Scientist: How does a nanobody grip a helical surface that mixes greasy prolines and leucines with polar and charged side chains? It has to cover the former without leaving the latter buried and unpartnered. The target is an HPt domain-containing protein from unclassified Bacteroidota.

Its sequence: MSTQEPKPYNLKKLSGFLGDDPQQVVEMIGLFLETIPPELVLLKENAARGCFDEVATIAHRIKPSLDVFDLQQAMKVIRTLELFSKDGATQREVPALVEELTVTLQYALKIMADELRH

The starting nanobody: QVQLQESGGGLVQPGGSLRLSCAASGLTVDDYLMSWYRQAPGKERELVATTSSTSSTTQYADSVKGRFTISRDNAKNTVSLQMNSLKPEDTAVYYCNLFTISDYSYYEYWGQGTQVTVSS

Predicted starting complex, target first:
């Protein structure tokens, strides 16, 4: 055990879903690392253009991936992002929430990339 | 071309202090997660400290909490690690790391490392 710091993700839920198959867990981490960056680009672009319906759609689409890795901080941010994107009174907050999600996921992705290097 | 240059390593007695610095060139560090890792002989590389692009999130390995402090200076394109109350078990090669999500992918850069030796 090289560190005791809490990870931003938890593999327990995913492992249970995959029957405790370590190879499938590794494959799912790899897929997450491949798919999340393009989704964040789309979130940023649509938020900047005021396409809040698309922001809500993208947020809804990636939420299951955040949930399966038990990314609790990212889940809090993305739930707020989806809700605020659907309500005209809160849409001005959307660009800041996309940035907060980006910073949160940068840390998670880095730690997950470290996991693959074993 | 991106380059990371670590400095500040050396030999120090137990209880002493060192300050590591990492200067980046070929990019601006503003949007990067900046970290220090270390690797002792015969051991796996481990995360020591990390600080987010906004410095809103800073994390430390339990073994260094209260003794080490990571800081970043975006204007100088640097990240530093202040290491106090050094112990023999802190002996390792220390690596600077930058990580970001950009351009539909993620990117990571490593320094070449600087040796820290804590010995009487």
């Amino acid at each position: 055990m090289s560190t005791q710091e809490p990870k931003p993700y938890n593999l327990k839920k995913l492992s249970g879903f995959l029957g405790d198959d370590p190879q499938q867990v590794v494959e799912m981490i790899g897929l997450f690392l491949e798919t999340i960056p393009p989704e964040l680009v789309l979130l940023k672009e649509n938020a900047a253009r005021g396409c809040f319906d698309e922001v809500a759609t993208i947020a809804h689409r990636i939420k299951p991936s955040l949930d399966v890795f038990d990314l609790q901080q990212a889940m809090k941010v993305i739930r707020t992002l989806e809700l605020f994107s659907k309500d005209g009174a809160t849409q001005r907050e959307v660009p800041a929430l996309v940035e907060e999600l980006t910073v949160t996921l940068q840390y998670a992705l880095k730690i997950m990339a470290d996991e693959l290097r074993h | 071309q991106v380059q990371l240059q670590e400095s500040g390593g050396g030999l120090v007695q137990p209880g002493g202090s060192l300050r590591l610095s990492c200067a980046a060139s070929g990019l601006t560090v503003d949007d990067y997660l900046m970290s220090w890792y270390r690797q002792a002989p015969g051991k796996e590389r481990e995360l020591v400290a990390t600080t987010s692009s906004t410095s809103s999130t800073t994390q430390y390995a339990d073994s260094v909490k209260g003794r080490f402090t990571i800081s970043r200076d975006n204007a100088k394109n640097t990240v530093s690690l202040q290491m106090n109350s050094l112990k023999p078990e802190d002996t390792a090669v220390y690596y600077c790391n930058l990580f970001t999500i950009s351009d539909y992918s993620y990117y990571e850069y490593w320094g070449q490392g600087t040796q820290v030796t804590v010995s009487s």

Colleague: Every structure here is a model, and each effect on binding comes from a computed interface score, not an experiment. Numbering is sequential, with no antibody scheme. Each variant is built on and compared with the template, the best design so far, which stays unless beaten.

Scientist: What does D31Y do in CDR1?

Colleague: It is predicted to impair binding. Binder Asp31 only grazes target Gln106, and the tyrosine variant has no reliable placement. So marginal a contact doesn't explain the loss.

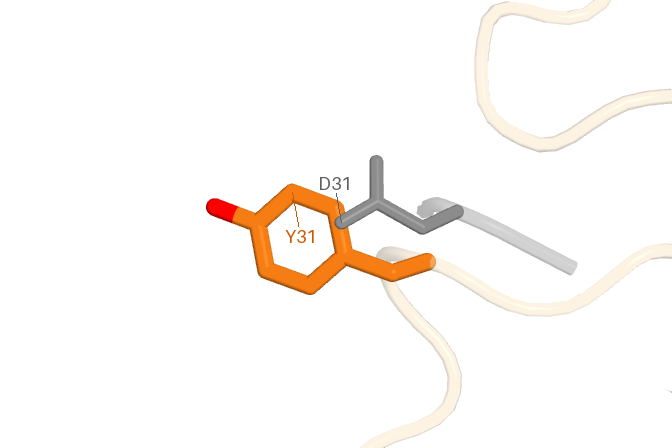
D31Y, with no target residue near enough to draw; close-ups show old side chains gray, new ones orange and target residues blue. Only one of the repeated predictions is pictured each time, with dashes for its possible hydrogen bonds; only those that persist from model to model count as bonds in the text.

Scientist: And F99I with Y104L, in CDR3?

Colleague: Predicted affinity decreases sharply. Binder Phe99 rests against target Gln106, Leu109 and Lys110, while binder Tyr104 covers target Pro38 and Val41. Without the two rings, the binding mode is uncertain. Either change could be responsible.

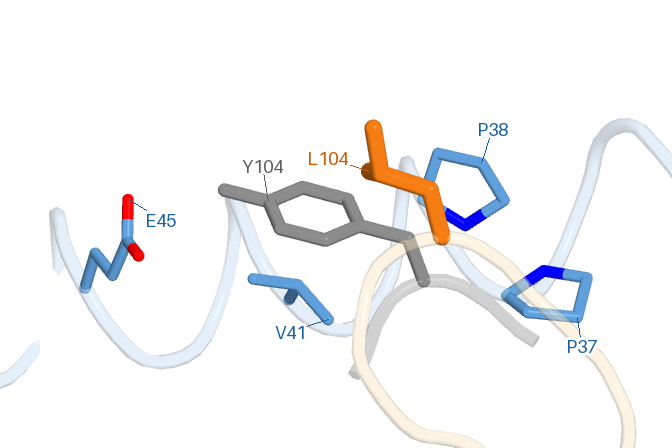
Y104L with target Pro37, Pro38, Val41 and Glu45.

Scientist: What about L33H, in CDR1?

Colleague: It is far inferior by the score. Binder Leu33 lies against target Tyr107 and Lys110, and histidine yields no dependable pose. A polar ring probably suits that aromatic face and lysine stem less well than leucine does.

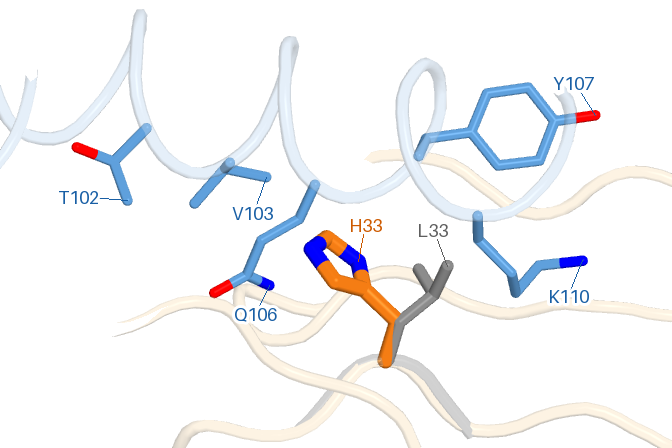
L33H, laid onto the template's pose, with target Gln106, Tyr107 and Lys110.

Scientist: How does F99L fare?

Colleague: The predicted effect is strongly negative. Phenylalanine's packing on target Gln106, Leu109 and Lys110 gives way to an uncertain placement. Leucine is also hydrophobic, so the ring's size or flatness seems to matter.

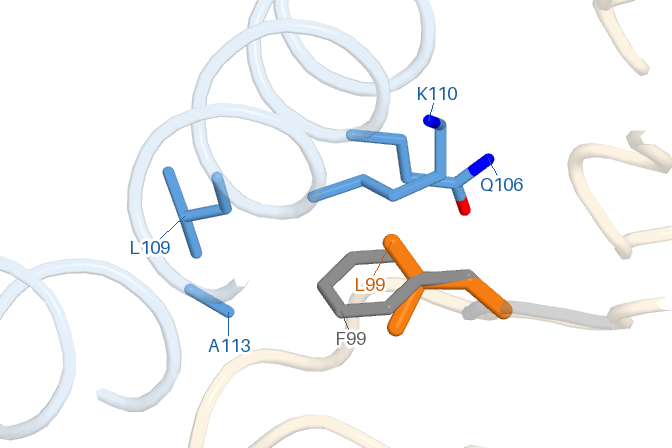
F99L, laid onto the template's pose, with target Gln106, Leu109, Lys110 and Ala113.

Scientist: Take S35A in CDR1 with T54G in CDR2.

Colleague: Predicted affinity increases, making this the template. Binder Ser35 brushes target Lys110, whereas alanine has no lasting contact. Binder Gly54 skims target Val103, as threonine does, and also Glu99. The gains lie elsewhere: the binder's Asp31 backbone hydrogen-bonds to target Gln106, its Asn97 bonds to target Lys110, and its Tyr37 packs against that lysine. Smaller residues may let the binder settle differently.

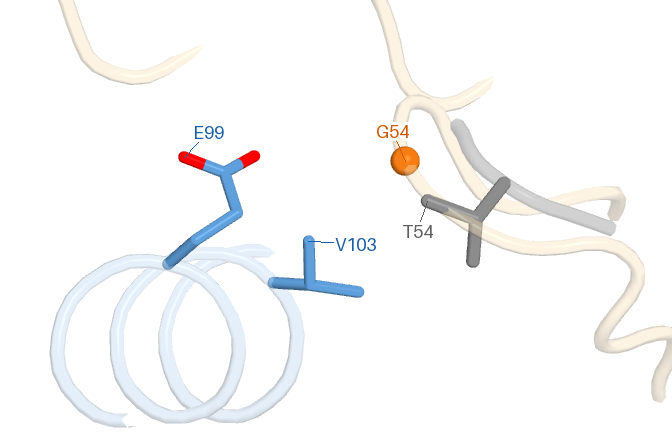
T54G with target Glu99 and Val103.

Scientist: What follows from S53L, in CDR2?

Colleague: It is expected to be a much weaker binder. The binder's Ser53 hydrogen-bonds to target Gln106. Leucine lacks the hydroxyl and adds bulk, which may be why no convincing pose emerges.

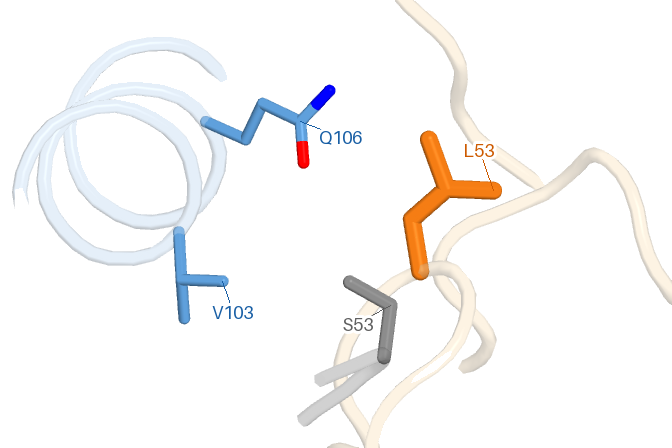
S53L with target Val103 and Gln106.

Scientist: And T100H with Y106M, in CDR3?

Colleague: The pair is inferior by the score. Binder Thr100 hydrogen-bonds to target Gln106, and binder Tyr106 leans on target Leu33. The variant can't be placed reliably, and disturbing either contact could account for that.

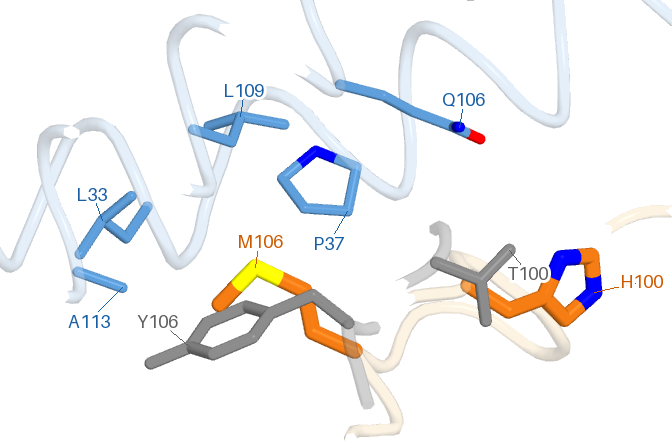
T100H and Y106M with target Leu33, Pro37, Gln106 and Leu109.

Scientist: How about N97R, at the base of CDR3?

Colleague: It is predicted to impair binding severely. Binder Asn97 accepts a hydrogen bond from target Lys110. Arginine would bring a long, positive side chain beside that lysine, a plausible reason the pose becomes doubtful.

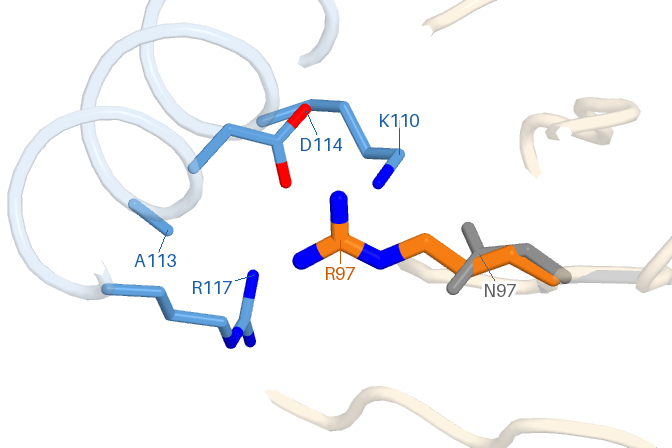
N97R, laid onto the template's pose, with target Lys110, Asp114 and Arg117.

Scientist: What does E108D do, in CDR3?

Colleague: The predicted effect is positive, and it joins the template. Both acids form salt bridges with target Lys110 and Arg117 while sitting near the like-charged target Asp114. Binder Gln59 gains a hydrogen bond to target Tyr107, and the binder's Ile101 backbone gains one to target Gln106, though binder Tyr37 loses its bond to target Lys110. The shorter acid may keep the same charge pairs with less strain.

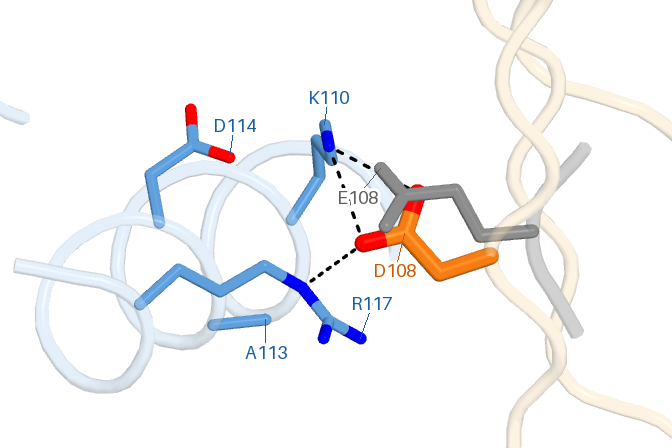
E108D with target Lys110, Asp114 and Arg117.

Scientist: And Y104N together with Y106E?

Colleague: Predicted affinity decreases greatly. Binder Asn104 hardly reaches target Pro38 and leaves Val41 uncovered. Binder Glu106 trades packing on target Leu33 for a salt bridge with target Arg117. Binder Ile101 slips off target Leu40, and both newly gained hydrogen bonds go. An exposed charge pair apparently can't repay so much lost contact.

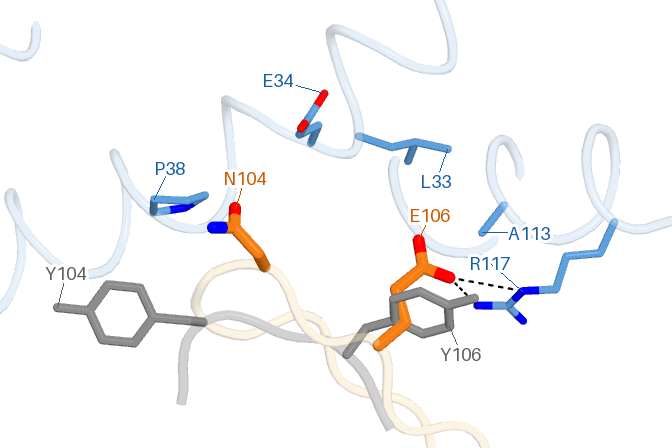
Y104N and Y106E, with the template laid onto the new pose, near target Leu33, Pro38 and Arg117.

Scientist: What about A35S, restoring the serine, with S105R in CDR3?

Colleague: This variant is superior by the score and becomes the template. Binder position 35 has no steady contact either way, and binder Arg105, like serine, only grazes target Pro37. However, binder Tyr106 now packs against that proline and hydrogen-bonds to the backbone of target Leu33. Binder Thr50 meets target Tyr107, while the hydrogen bonds from binder Gln59 and Ile101 disappear. The benefit looks indirect, and I can't assign it to one change.

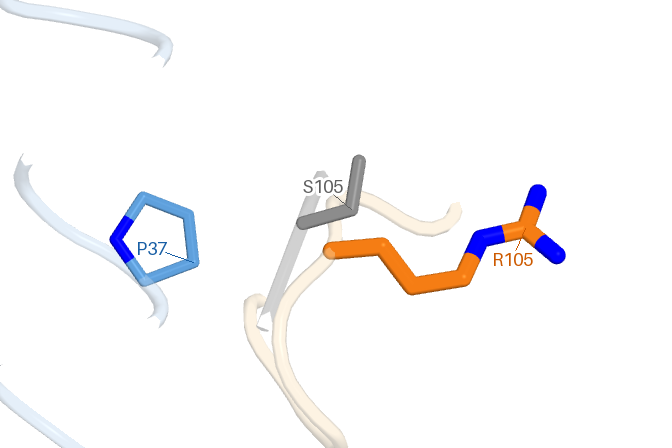
S105R with target Pro37.

Scientist: How does Q59Y in CDR2 combine with F99M?

Colleague: The predicted effect is heavily negative. In the template, binder Gln59 lies against target Tyr107, and binder Phe99 against target Gln106, Leu109 and Lys110. The variant has no trustworthy pose. Flexible methionine may replace a ring poorly, but the new tyrosine could contribute too.

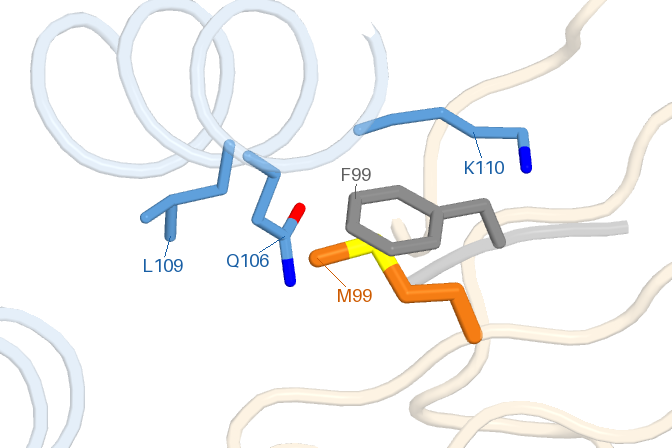
F99M with target Gln106, Leu109 and Lys110.

Scientist: And F99L alone, on the present template?

Colleague: Again it is far inferior by the score, and its placement is unresolved. On two templates, then, leucine appears unable to match phenylalanine against target Leu109 and Lys110.

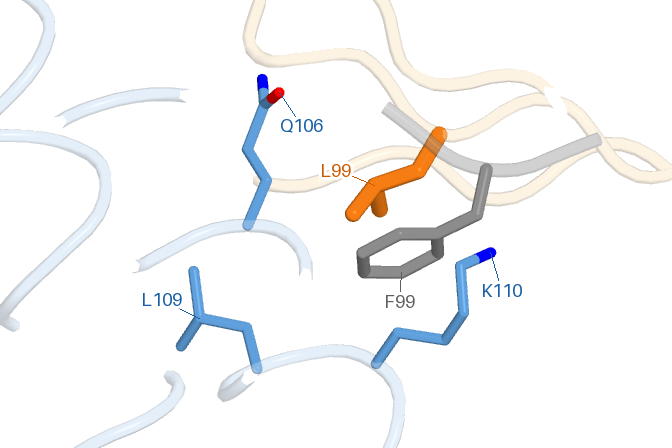
F99L with target Gln106, Leu109 and Lys110.

Scientist: What happens with T50I in CDR2 plus Y104H?

Colleague: Expect a much weaker binder. Its Ile50 still contacts target Tyr107, and its His104 still covers target Pro38 and Val41, but its Ile101 loses target Leu40. Histidine may cover that patch less well, though the contacts hardly explain so large a drop.

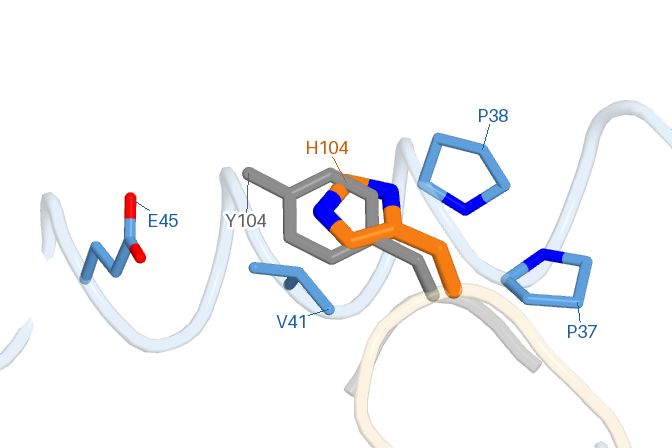
Y104H with target Pro37, Pro38, Val41 and Glu45.

Scientist: And L33I with S53N?

Colleague: Predicted affinity decreases steeply, with no settled pose. In this template, binder Leu33 presses on target Tyr107 and Lys110, while binder Ser53 only skims target Val103 and Gln106. Isoleucine's earlier branching or asparagine's extra bulk could spoil the fit.

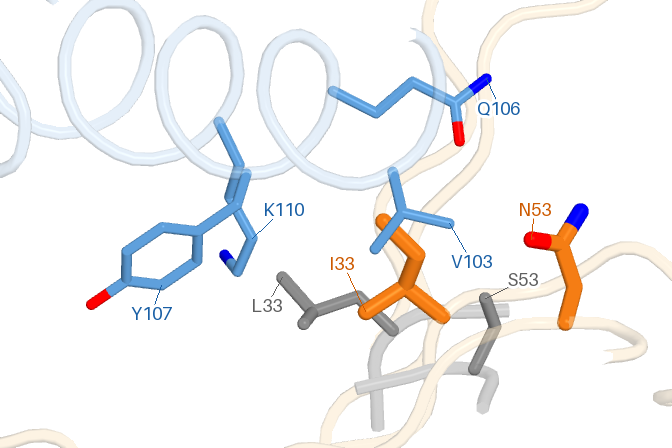
L33I and S53N with target Val103, Gln106, Tyr107 and Lys110.

Scientist: What about D31Q with I101W?

Colleague: Together they are predicted to impair binding badly. Binder Asp31 bonds through its backbone to target Gln106 but sits near the like-charged target Glu99. Binder Ile101 nestles among target Pro37, Leu40, Gln106 and Leu109. Glutamine would remove the repulsion, yet the pose is uncertain, perhaps because tryptophan overfills that hollow.

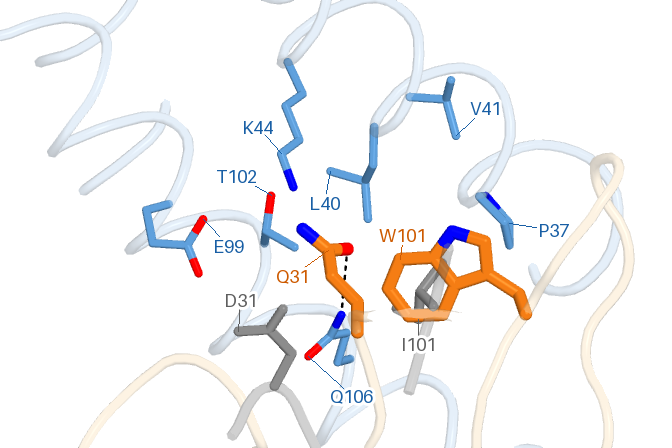
D31Q and I101W with target Pro37, Leu40, Glu99 and Gln106.

Scientist: And I101V with D103G, in CDR3?

Colleague: They are predicted to improve binding, and both enter the template. Binder Val101 keeps target Pro37, Leu40 and Leu109, while binder Gly103 brushes target Pro37 as well as the Val41 that aspartate grazes. Target Gln106 loses packing from binder positions 99 and 101 but gains a hydrogen bond to the binder's Ser53 backbone. A snugger fit or less charge beside a greasy patch could each help.

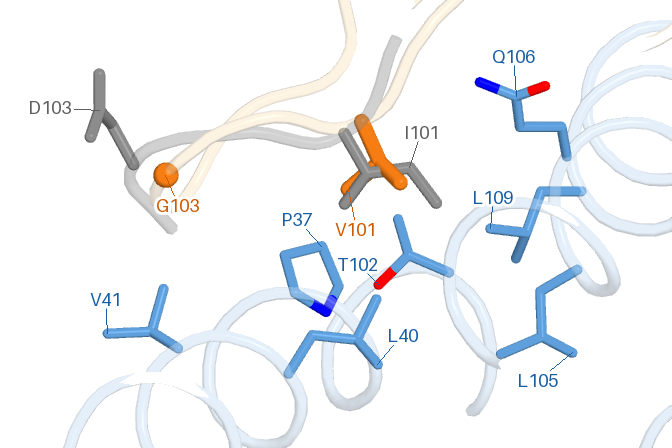
I101V and D103G with target Pro37, Leu40, Val41, Gln106 and Leu109.

Scientist: What does Y106W do?

Colleague: It is far inferior by the score. Binder Tyr106 packs against target Leu33, Pro37 and Leu109 and bonds to that Leu33's backbone. Tryptophan keeps the Leu33 packing but shifts toward target Ala113 and Arg117, giving up the rest. Despite new contacts to target Gln106 from binder Phe99 and Val101, binder Ser53 loses its bonds there, and Val101 leaves target Leu40. Tyrosine's size and hydroxyl both seem to count.

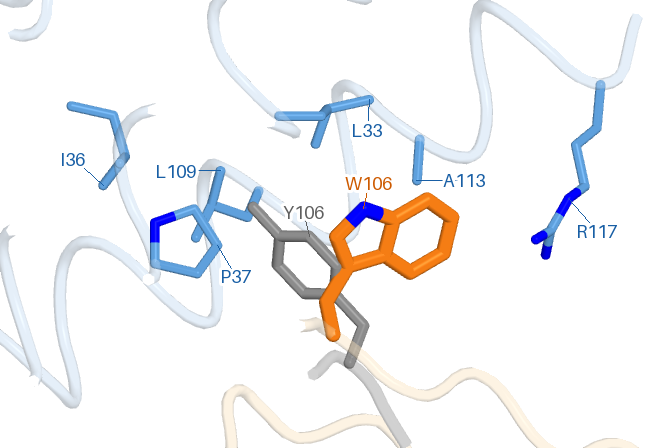
Y106W with target Leu33, Pro37, Leu109, Ala113 and Arg117.

Scientist: Which design is best overall?

Colleague: The one carrying T54G, I101V, D103G, S105R and E108D. It is far superior to the start by the score, with a confidently modelled interface.

Its sequence: QVQLQESGGGLVQPGGSLRLSCAASGLTVDDYLMSWYRQAPGKERELVATTSSGSSTTQYADSVKGRFTISRDNAKNTVSLQMNSLKPEDTAVYYCNLFTVSGYRYYDYWGQGTQVTVSS

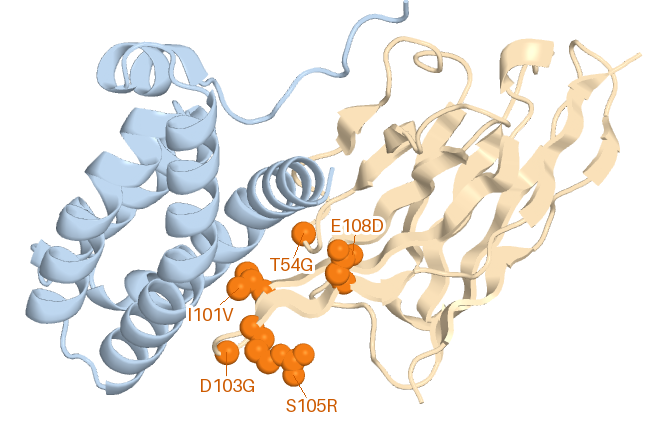
The final complex, target pale blue and binder pale orange, with side chains that differ from the start as orange spheres.

Scientist: So what does this target want?

Colleague: The predictions favor a closely fitted hydrophobic CDR3. That means binder Phe99 against target Leu109 and Lys110, a compact aliphatic residue such as binder Val101 among target Pro37, Leu40 and Leu109, and binder Tyr106 at target Leu33. Binder Tyr104 over target Pro38 and Val41 also looks worth keeping, though it is never changed alone. Binder Leu33 and its CDR2 neighbors cover target Tyr107.

Around that core, they favor small hydrogen-bonding partners for target Gln106, such as binder Ser53 and Thr100, and a short acid at binder position 108 between target Lys110 and Arg117. They disfavor aliphatic replacements for binder Phe99, histidine at binder 33, extra bulk at 53 or 106, arginine at 97, and trading aromatic packing for an exposed salt bridge.